# Fitting an antibody to a lipocalin-like surface

How does one binding site satisfy charged, polar and greasy side chains that sit side by side? That is the problem posed by our target, a lipocalin-like domain-containing protein from Polynucleobacter, which spreads all three across its strands and loops.

Here is the target: MLGTWTGMSNSAVSGAGHFHPTEAGKEKAVRFRSVEYVMVIDKEEGRNFVGSIGATNNKHSTDAKRKEVLMGAYAKDMKSGVMVNETGSFTFKLADSKNLEVCYTQVSASPKVASCFEMTKK

And here is our starting antibody Fv: VH: EVQLLESGGGLEQPGGSLRLSCVVSGFTFRKYGMNWVRQAPGKGLEWVAIISDDGEYKYHADSVKGRFTISRDDSKNTLFLQMNNLRAEDTAVYYCTTLVSDDSDTAKDFWGQGTLVTVSS VL: DIVMTQSPLSLPVSPGEPASISCRSTQSLSLQGFYYLDWYLQKPGQSPQLLIYLASDRASGVPDRFSGSGSGTYFTLKISRVEAEDFGVYYCVQVLQTPLTFGQGTKLEIK

The predicted pose of the binder on its target:
């Protein structure tokens, strides 16, 4: 999985969030969000790997300023496995050398996220 | 021109009541969730309460829960804070604010100038 | 509740010098790659005004000398060269979830 991966997340989210004018005070409602992720895997050692993940959008936010540590492990098949960030976990499956299927879950008291999406290697 | 104008502050005794108002102009009030934030003399900022744009969701800080009630009247562009069973520790300047950024319209929040509430015997 | 801790609480600085203020939270402020941490400046006798939102984005009209950074539970506001109008009390606030919570404030004052 070494390299740079991008993909558009489409998610169900509840609990917390950006307090936009129309979302302020509505943290208990379920909302649907789209976020573009950039993931960089920069080291592999056996079945384990490390990297970073950040969100981008085409507005005022920049991806260069938003990076989280990402840690992962392959399953025995070396084609699927798990990853974790600060707040949740991913399951993944390599469809091929440049296509990745990912599901993300965050089940903390707040916020909660459920998402499945695809990423492509650059 | 955006204005948020608080009123209804003043001197009250412990156990008394006050009703704060915040009249809003210069933006579409019914599309904004609104907050009350207070600042005791010489102290930092403390969040008090939030009400959603549609009024369906209200939350209060534990320090005021059961005594203070946030509300809104969109026909009058007015936010309210009903303050019952006042205590000395409620003495503060109370700000009406959006306390929110909107990254679709160049982020900015709005704050009133505050109204002073003094609770003493 | 998420507790916000600022450091330092008082920061004497001469005009033209850099300044750096930190803010730490008791839990991650992340949701889907955004950090729900804002910075405010309160000048003497004035209401607070927004400087930085989502940890790193400048609010409308805020000069380039202000920058925000950080991730997870640790955030920094930097002023590259302090100007006369920058003195006052700086607050961080988490806007991830209720109750919304402010740091204690950092007073930036003339050295």
């Amino acid at each position: 999985m070494l390299g740079t991966w991008t993909g558009m997340s489409n998610s169900a989210v509840s609990g917390a969030g950006h307090f936009h004018p129309t979302e302020a005070g509505k943290e208990k409602a379920v909302r649907f969000r789209s976020v573009e992720y950039v993931m960089v895997i920069d080291k592999e050692e056996g079945r384990n790997f490390v990297g970073s993940i950040g969100a981008t959008n085409n507005k005022h936010s920049t991806d260069a300023k938003r990076k989280e540590v990402l840690m992962g492990a392959y399953a025995k098949d070396m084609k699927s496995g798990v990853m974790v960030n600060e707040t949740g976990s991913f399951t993944f499956k390599l469809a091929d050398s440049k296509n990745l299927e990912v599901c993300y879950t965050q089940v903390s008291a707040s916020p909660k996220v459920a998402s499945c999406f695809e990423m492509t290697k650059k | 021109e955006v204005q948020l104008l608080e009123s209804g502050g003043g001197l009250e005794q412990p156990g008394g009541s006050l009703r704060l108002s915040c009249v809003v102009s210069g933006f579409t009030f019914r599309k904004y969730g609104m907050n009350w934030v207070r600042q005791a003399p010489g102290k930092g900022l403390e969040w008090v309460a939030i009400i959603s744009d549609d009024g369906e969701y209200k939350y209060h800080a534990d320090s005021v829960k059961g005594r203070f009630t946030i509300s809104r009247d969109d026909s009058k562009n007015t936010l309210f804070l009903q303050m019952n069973n006042l205590r000395a520790e409620d003495t503060a300047v109370y700000y009406c604010t959006t306390l929110v950024s909107d990254d679709s319209d160049t982020a900015k929040d709005f704050w009133g100038q505050g109204t002073l509430v003094t609770v003493s015997s | 509740d998420i507790v916000m801790t600022q450091s330092p609480l008082s920061l004497p600085v001469s005009p033209g010098e850099p300044a750096s203020i930190s803010c730490r939270s008791t839990q991650s402020l992340s949701l889907q790659g955004f950090y729900y941490l804002d910075w405010y400046l309160q000048k003497p006798g004035q209401s607070p005004q927004l400087l930085i939102y989502l940890a790193s984005d400048r609010a409308s009209g805020v000069p380039d000398r202000f920058s925000g950074s950080g991730s997870g539970t640790y955030f920094t506001l930097k002023i590259s060269r302090v100007e006369a109008e920058d003195f006052g009390v700086y607050y961080c606030v988490q806007v991830l979830q209720t109750p919304l919570t402010f740091g204690q404030g950092t007073k930036l004052e003339i050295k």

We number residues sequentially along each chain. Every structure and every effect on binding we discuss comes from a prediction model, with no laboratory measurement behind it.

## 1. Heavy-chain D53E+Y59V

For binding to the target, D53E+Y59V is predicted to be severely detrimental. In the parent sequence, our best design so far, these CDR-H2 residues meet two lysines: D53 forms a salt bridge with target K26, and Y59 rests against target K28. The variant has no reliable bound structure, and we can't blame either swap alone.

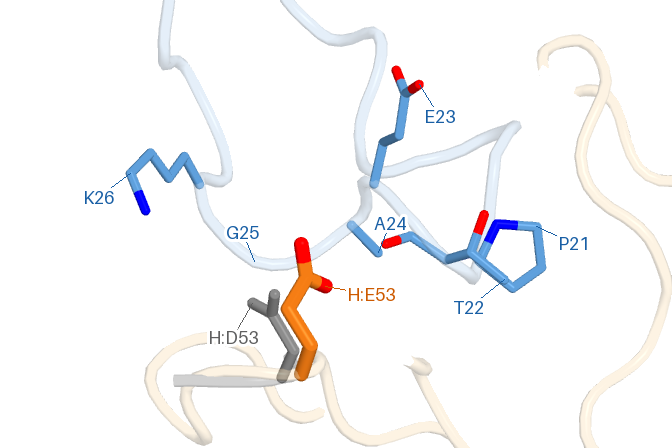
Heavy-chain D53E, with the old side chain gray, the new one orange and target residues P21 through K26 blue. Each close-up shows one of several predicted models, with close polar atoms joined by dashes; some don't hold up in repeat predictions, and the text doesn't count them.

## 2. Heavy-chain Y57K

For the Y57K variant, we'd expect much weaker binding than the parent's. This CDR-H2 tyrosine lies against target G25 and K26, and with lysine the complex becomes uncertain. Losing a broad ring and bringing a positive charge toward another lysine may both hurt.

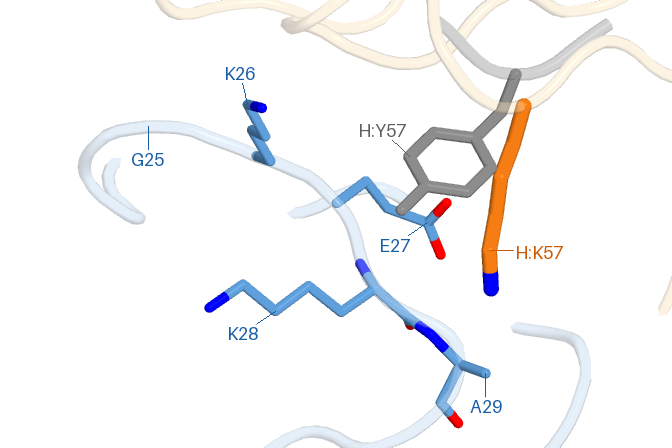
Heavy-chain Y57K beside target G25 through A29.

## 3. Heavy-chain D53N+D103V

Here D53N+D103V keeps predicted binding steady. Asparagine trades the salt bridge to target K26 for a hydrogen bond and touches target T22. In CDR-H3, D103 only grazes target K59, and valine only grazes target F19. The charge at heavy-chain 53 seems dispensable in this pairing, but we keep the parent sequence.

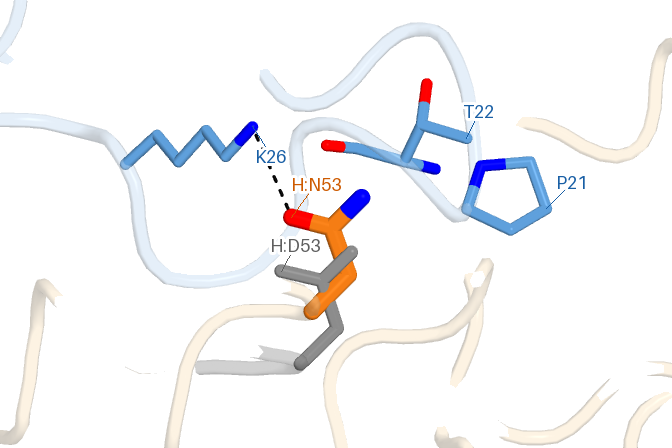
Heavy-chain D53N with target P21, T22 and K26.

## 4. Light-chain Q32R

Q32R is predicted to be highly detrimental to binding. This CDR-L1 glutamine hydrogen-bonds to target S11 and R33 and nestles against target V35 and V113. Arginine yields no dependable complex, plausibly because it is too long and is repelled by target R33.

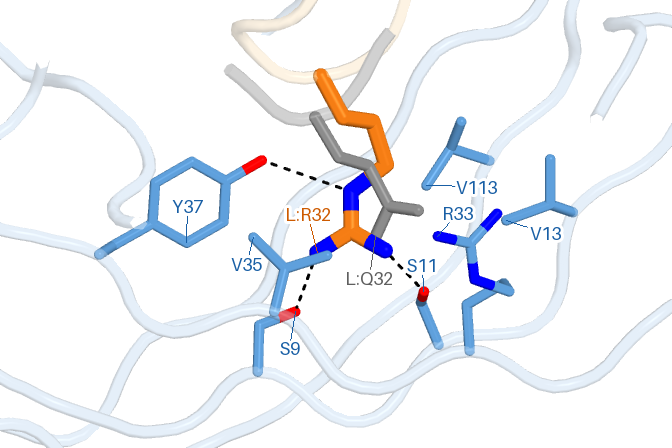
Light-chain Q32R among target S11, R33, V35 and V113.

## 5. Heavy-chain G33L + light-chain L54A

For G33L+L54A, we'd expect binding far below the parent's. Both original residues make hydrogen bonds involving backbone, G33 in CDR-H1 with target P21 and L54 in CDR-L2 with target R66. The variant can't be placed with confidence. Leucine may crowd the close approach that glycine allows, though we can't separate the swaps.

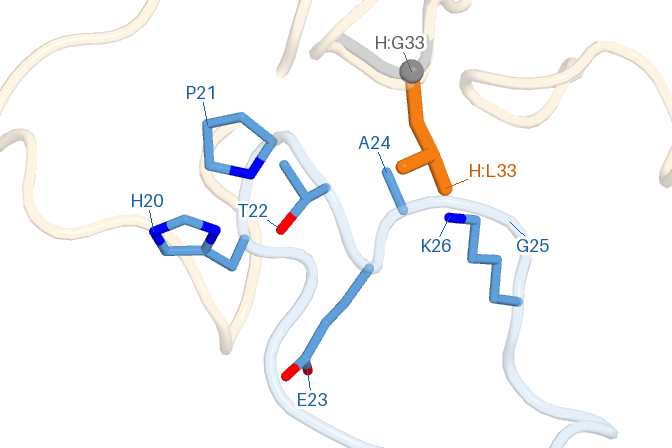
Heavy-chain G33L, laid onto the earlier design's pose, near target H20 through K26.

## 6. Light-chain S30V

Here S30V leaves modelled binding about level. This CDR-L1 position gives up a hydrogen bond to target E68 and gains packing against target T87. The two may cancel, and our starting design remains the parent sequence.

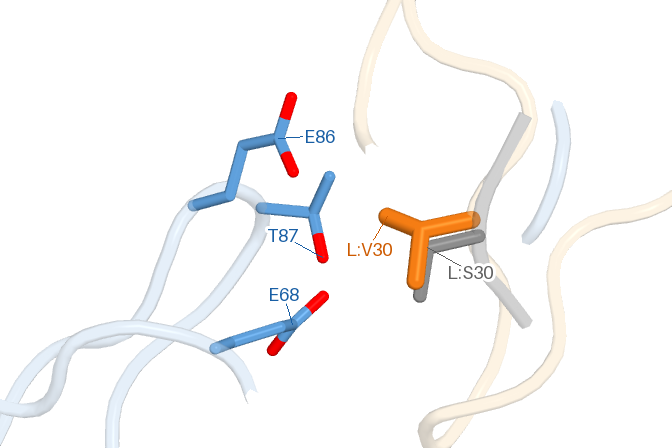
Light-chain S30V with target E68, E86 and T87.

## 7. Light-chain Q32E+G33L

For predicted binding, Q32E+G33L is beneficial. Glutamate turns glutamine's hydrogen bond with target R33 into a salt bridge, keeps the bond to target S11, and adds bonds to target S9, Y37 and, through backbone, Q106. Next door in CDR-L1, glycine hardly reaches the target, whereas leucine covers target I53, G54, A55 and E68.

Matching a charge and burying more strand surface could each help, so we credit the pair. It enters the parent sequence.

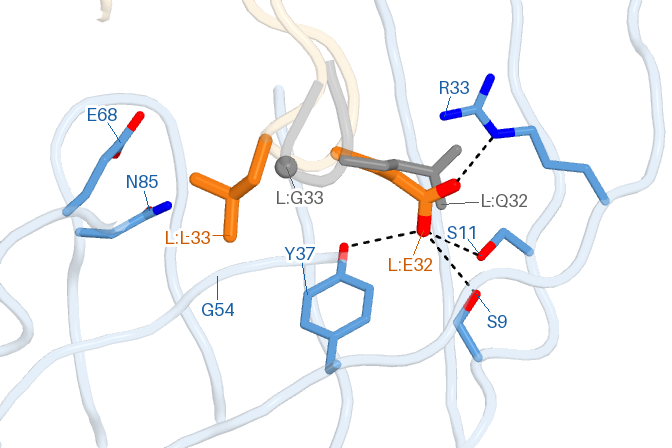
Light-chain Q32E+G33L with target S9, S11, R33, Y37, G54 and E68.

## 8. Light-chain F34L

For the F34L variant, we'd expect stronger binding than the new parent's. Phenylalanine touches target V35, A55, T56, N57 and R66, while leucine keeps only A55 and T56. However, light-chain L31 gains packing against target V13 and a backbone hydrogen bond to target R33. Perhaps the smaller side chain lets CDR-L1 settle better. We carry F34L forward.

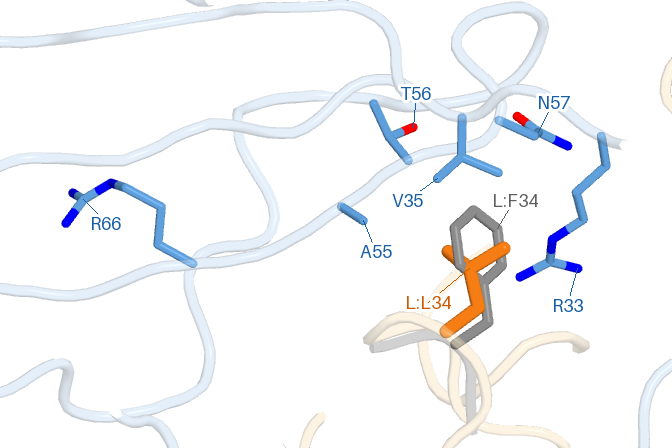
Light-chain F34L near target V35, A55, T56, N57 and R66.

## 9. Light-chain Y36Q+L96W

Here Y36Q+L96W lowers predicted binding. In CDR-L1, tyrosine's hydrogen bond to target R33 disappears, and glutamine lies against target G17 and F19. In CDR-L3, tryptophan keeps leucine's contact with target A16, reaches target S110 and P111, and makes a backbone bond with target G17. That wider footprint apparently can't offset the losses, which include light-chain E32's bond to target Q106.

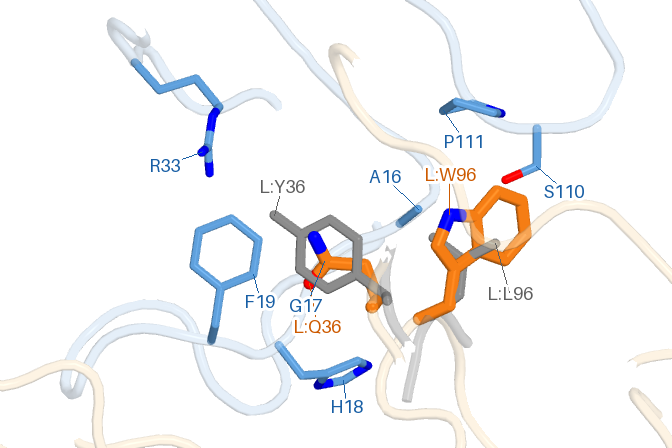
Light-chain Y36Q+L96W with target A16, G17, F19, R33, S110 and P111.

## 10. Heavy-chain D53S + light-chain Y36T

D53S+Y36T is detrimental to computed binding. Serine swaps the salt bridge with target K26 for a hydrogen bond, and threonine touches target F19 instead of bonding to target R33. Since variant 3 tolerates an uncharged heavy-chain 53, suspicion falls on losing the tyrosine, though neither swap is tested alone.

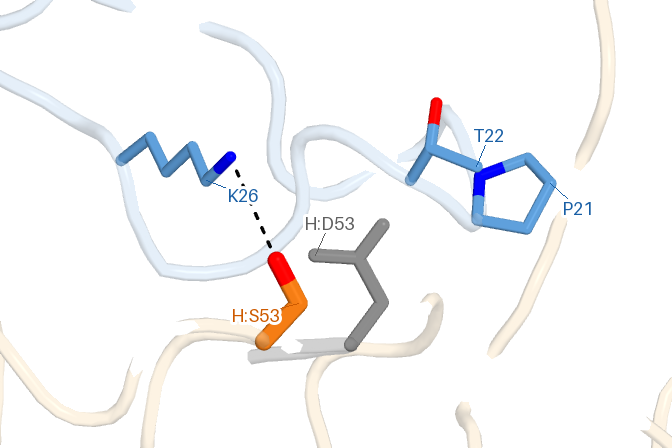
Heavy-chain D53S beside target P21, T22 and K26.

## 11. Heavy-chain S104N + light-chain S56G

For S104N+S56G, we'd expect binding on par with the parent's. At this CDR-H3 position, neither serine nor asparagine holds a consistent target contact. In CDR-L2, glycine removes only a glancing touch on target K65 and K67. Little seems to be at stake, and the parent sequence stands.

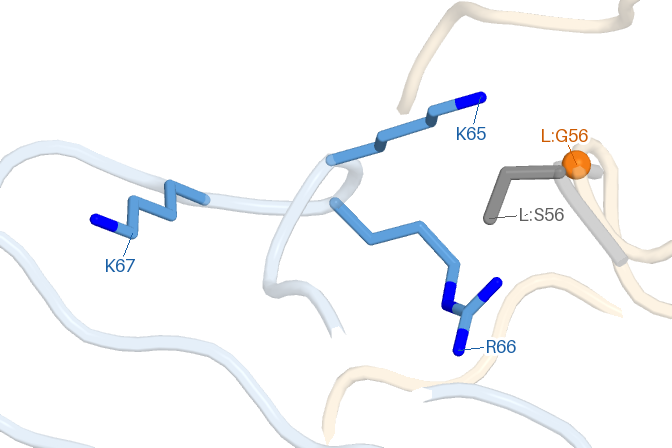
Light-chain S56G near target K65, R66 and K67.

## 12. Light-chain S30A+T98S

Here S30A+T98S raises predicted binding. Alanine retains the backbone hydrogen bond to target Q106 and adds packing against target T87. In CDR-L3, serine keeps threonine's hydrogen bond to target E27 and adds a backbone one. Valine also reaches target T87 in variant 6, without benefit, so that contact alone may not explain the gain. Both swaps join the parent sequence.

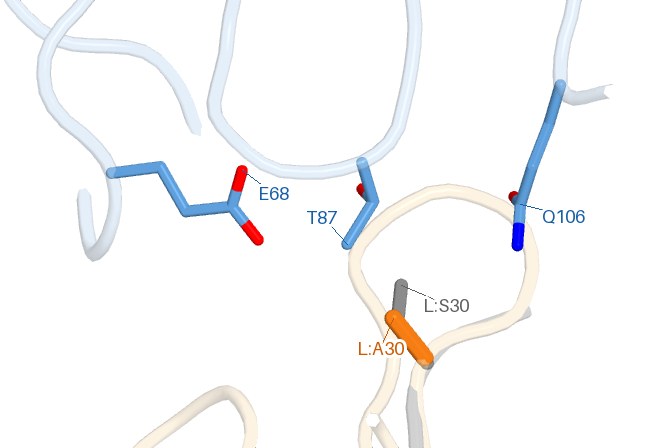
Light-chain S30A with target E68, T87 and Q106.

## 13. Heavy-chain L99V+S104D

For binding to the target, L99V+S104D is predicted to be neutral. Leucine and valine both merely brush target H18. S104, which in this parent has a backbone hydrogen bond to target H60, becomes an aspartate that skims target N58 and H60. These CDR-H3 contacts look peripheral, and we keep neither swap.

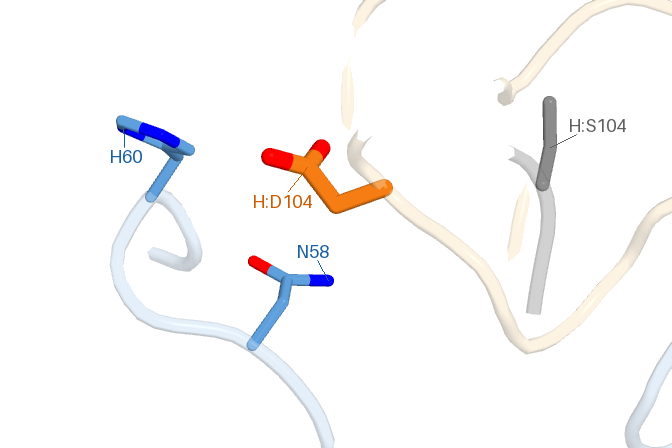
Heavy-chain S104D near target N58 and H60, with the old binder laid onto the new pose.

## 14. Light-chain E32Q+S98T

For E32Q+S98T, we'd expect weaker binding than the parent's. Glutamine still hydrogen-bonds to target S11 and R33, but loses the salt bridge and the bonds to target S9, Y37 and Q106. Threonine preserves serine's bonds to target E27. That makes losing the carboxylate the likelier cause.

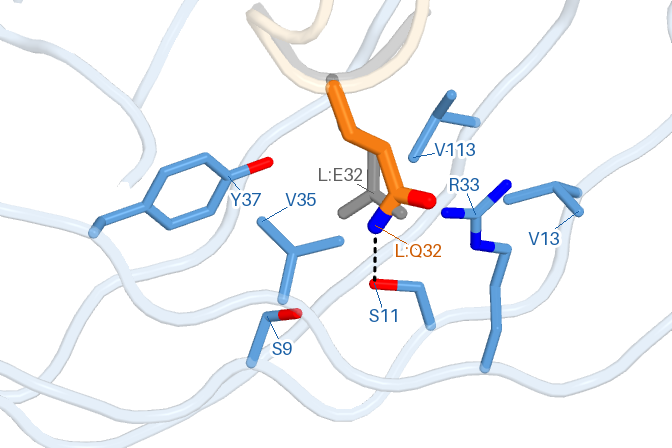
Light-chain E32Q among target S9, S11, R33 and Y37.

## 15. Heavy-chain S104D

Here S104D alone keeps modelled binding steady. The backbone bond to target H60 goes, and aspartate makes only faint contact with target K59. That bond appears to matter little, and the parent sequence is unchanged.

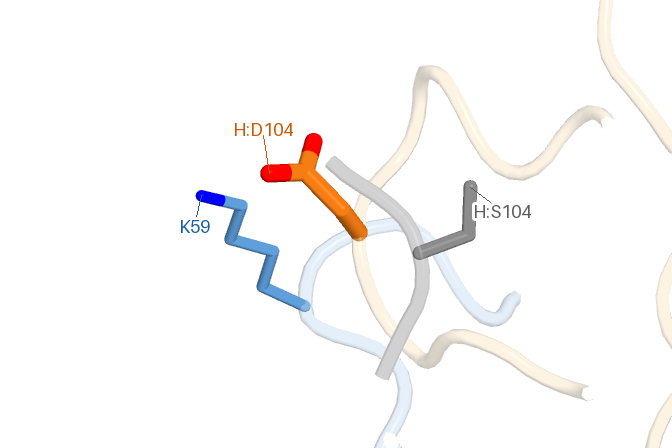
Heavy-chain S104D near target K59, with the old binder laid onto the new pose.

## What this target wants

Our best design is variant 12, carrying light-chain S30A+Q32E+G33L+F34L+T98S. It is predicted to bind far better than the start, with a confidently modelled interface.

Here is its sequence: VH: EVQLLESGGGLEQPGGSLRLSCVVSGFTFRKYGMNWVRQAPGKGLEWVAIISDDGEYKYHADSVKGRFTISRDDSKNTLFLQMNNLRAEDTAVYYCTTLVSDDSDTAKDFWGQGTLVTVSS VL: DIVMTQSPLSLPVSPGEPASISCRSTQSLALELLYYLDWYLQKPGQSPQLLIYLASDRASGVPDRFSGSGSGTYFTLKISRVEAEDFGVYYCVQVLQSPLTFGQGTKLEIK

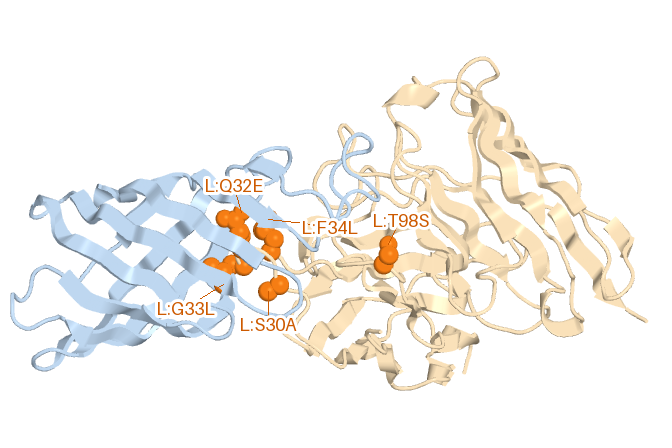
The whole final complex, with the target pale blue, the binder pale orange and side chains that differ from the start as orange spheres.

The predictions favor a CDR-L1 fitted closely to the target's strands. On the light chain, that means glutamate at 32, facing target R33 and the nearby hydroxyls, with leucines at 31, 33 and 34 and tyrosine retained at 36. They also favor alanine at 30 paired with serine at 98. Of the adopted swaps, only F34L shows its benefit in isolation.

On the heavy chain, they favor keeping G33, Y57 and Y59 against the target loop from P21 to K28, with aspartate or perhaps asparagine at 53 to meet target K26. Heavy-chain 99, 103 and 104 tolerate the swaps tried.

They argue against arginine at light-chain 32 and lysine at heavy-chain 57, each of which brings like charges together. More tentatively, they warn against bulk at heavy-chain 33 and against trading a hydrogen bond to target R33 for extra contact elsewhere.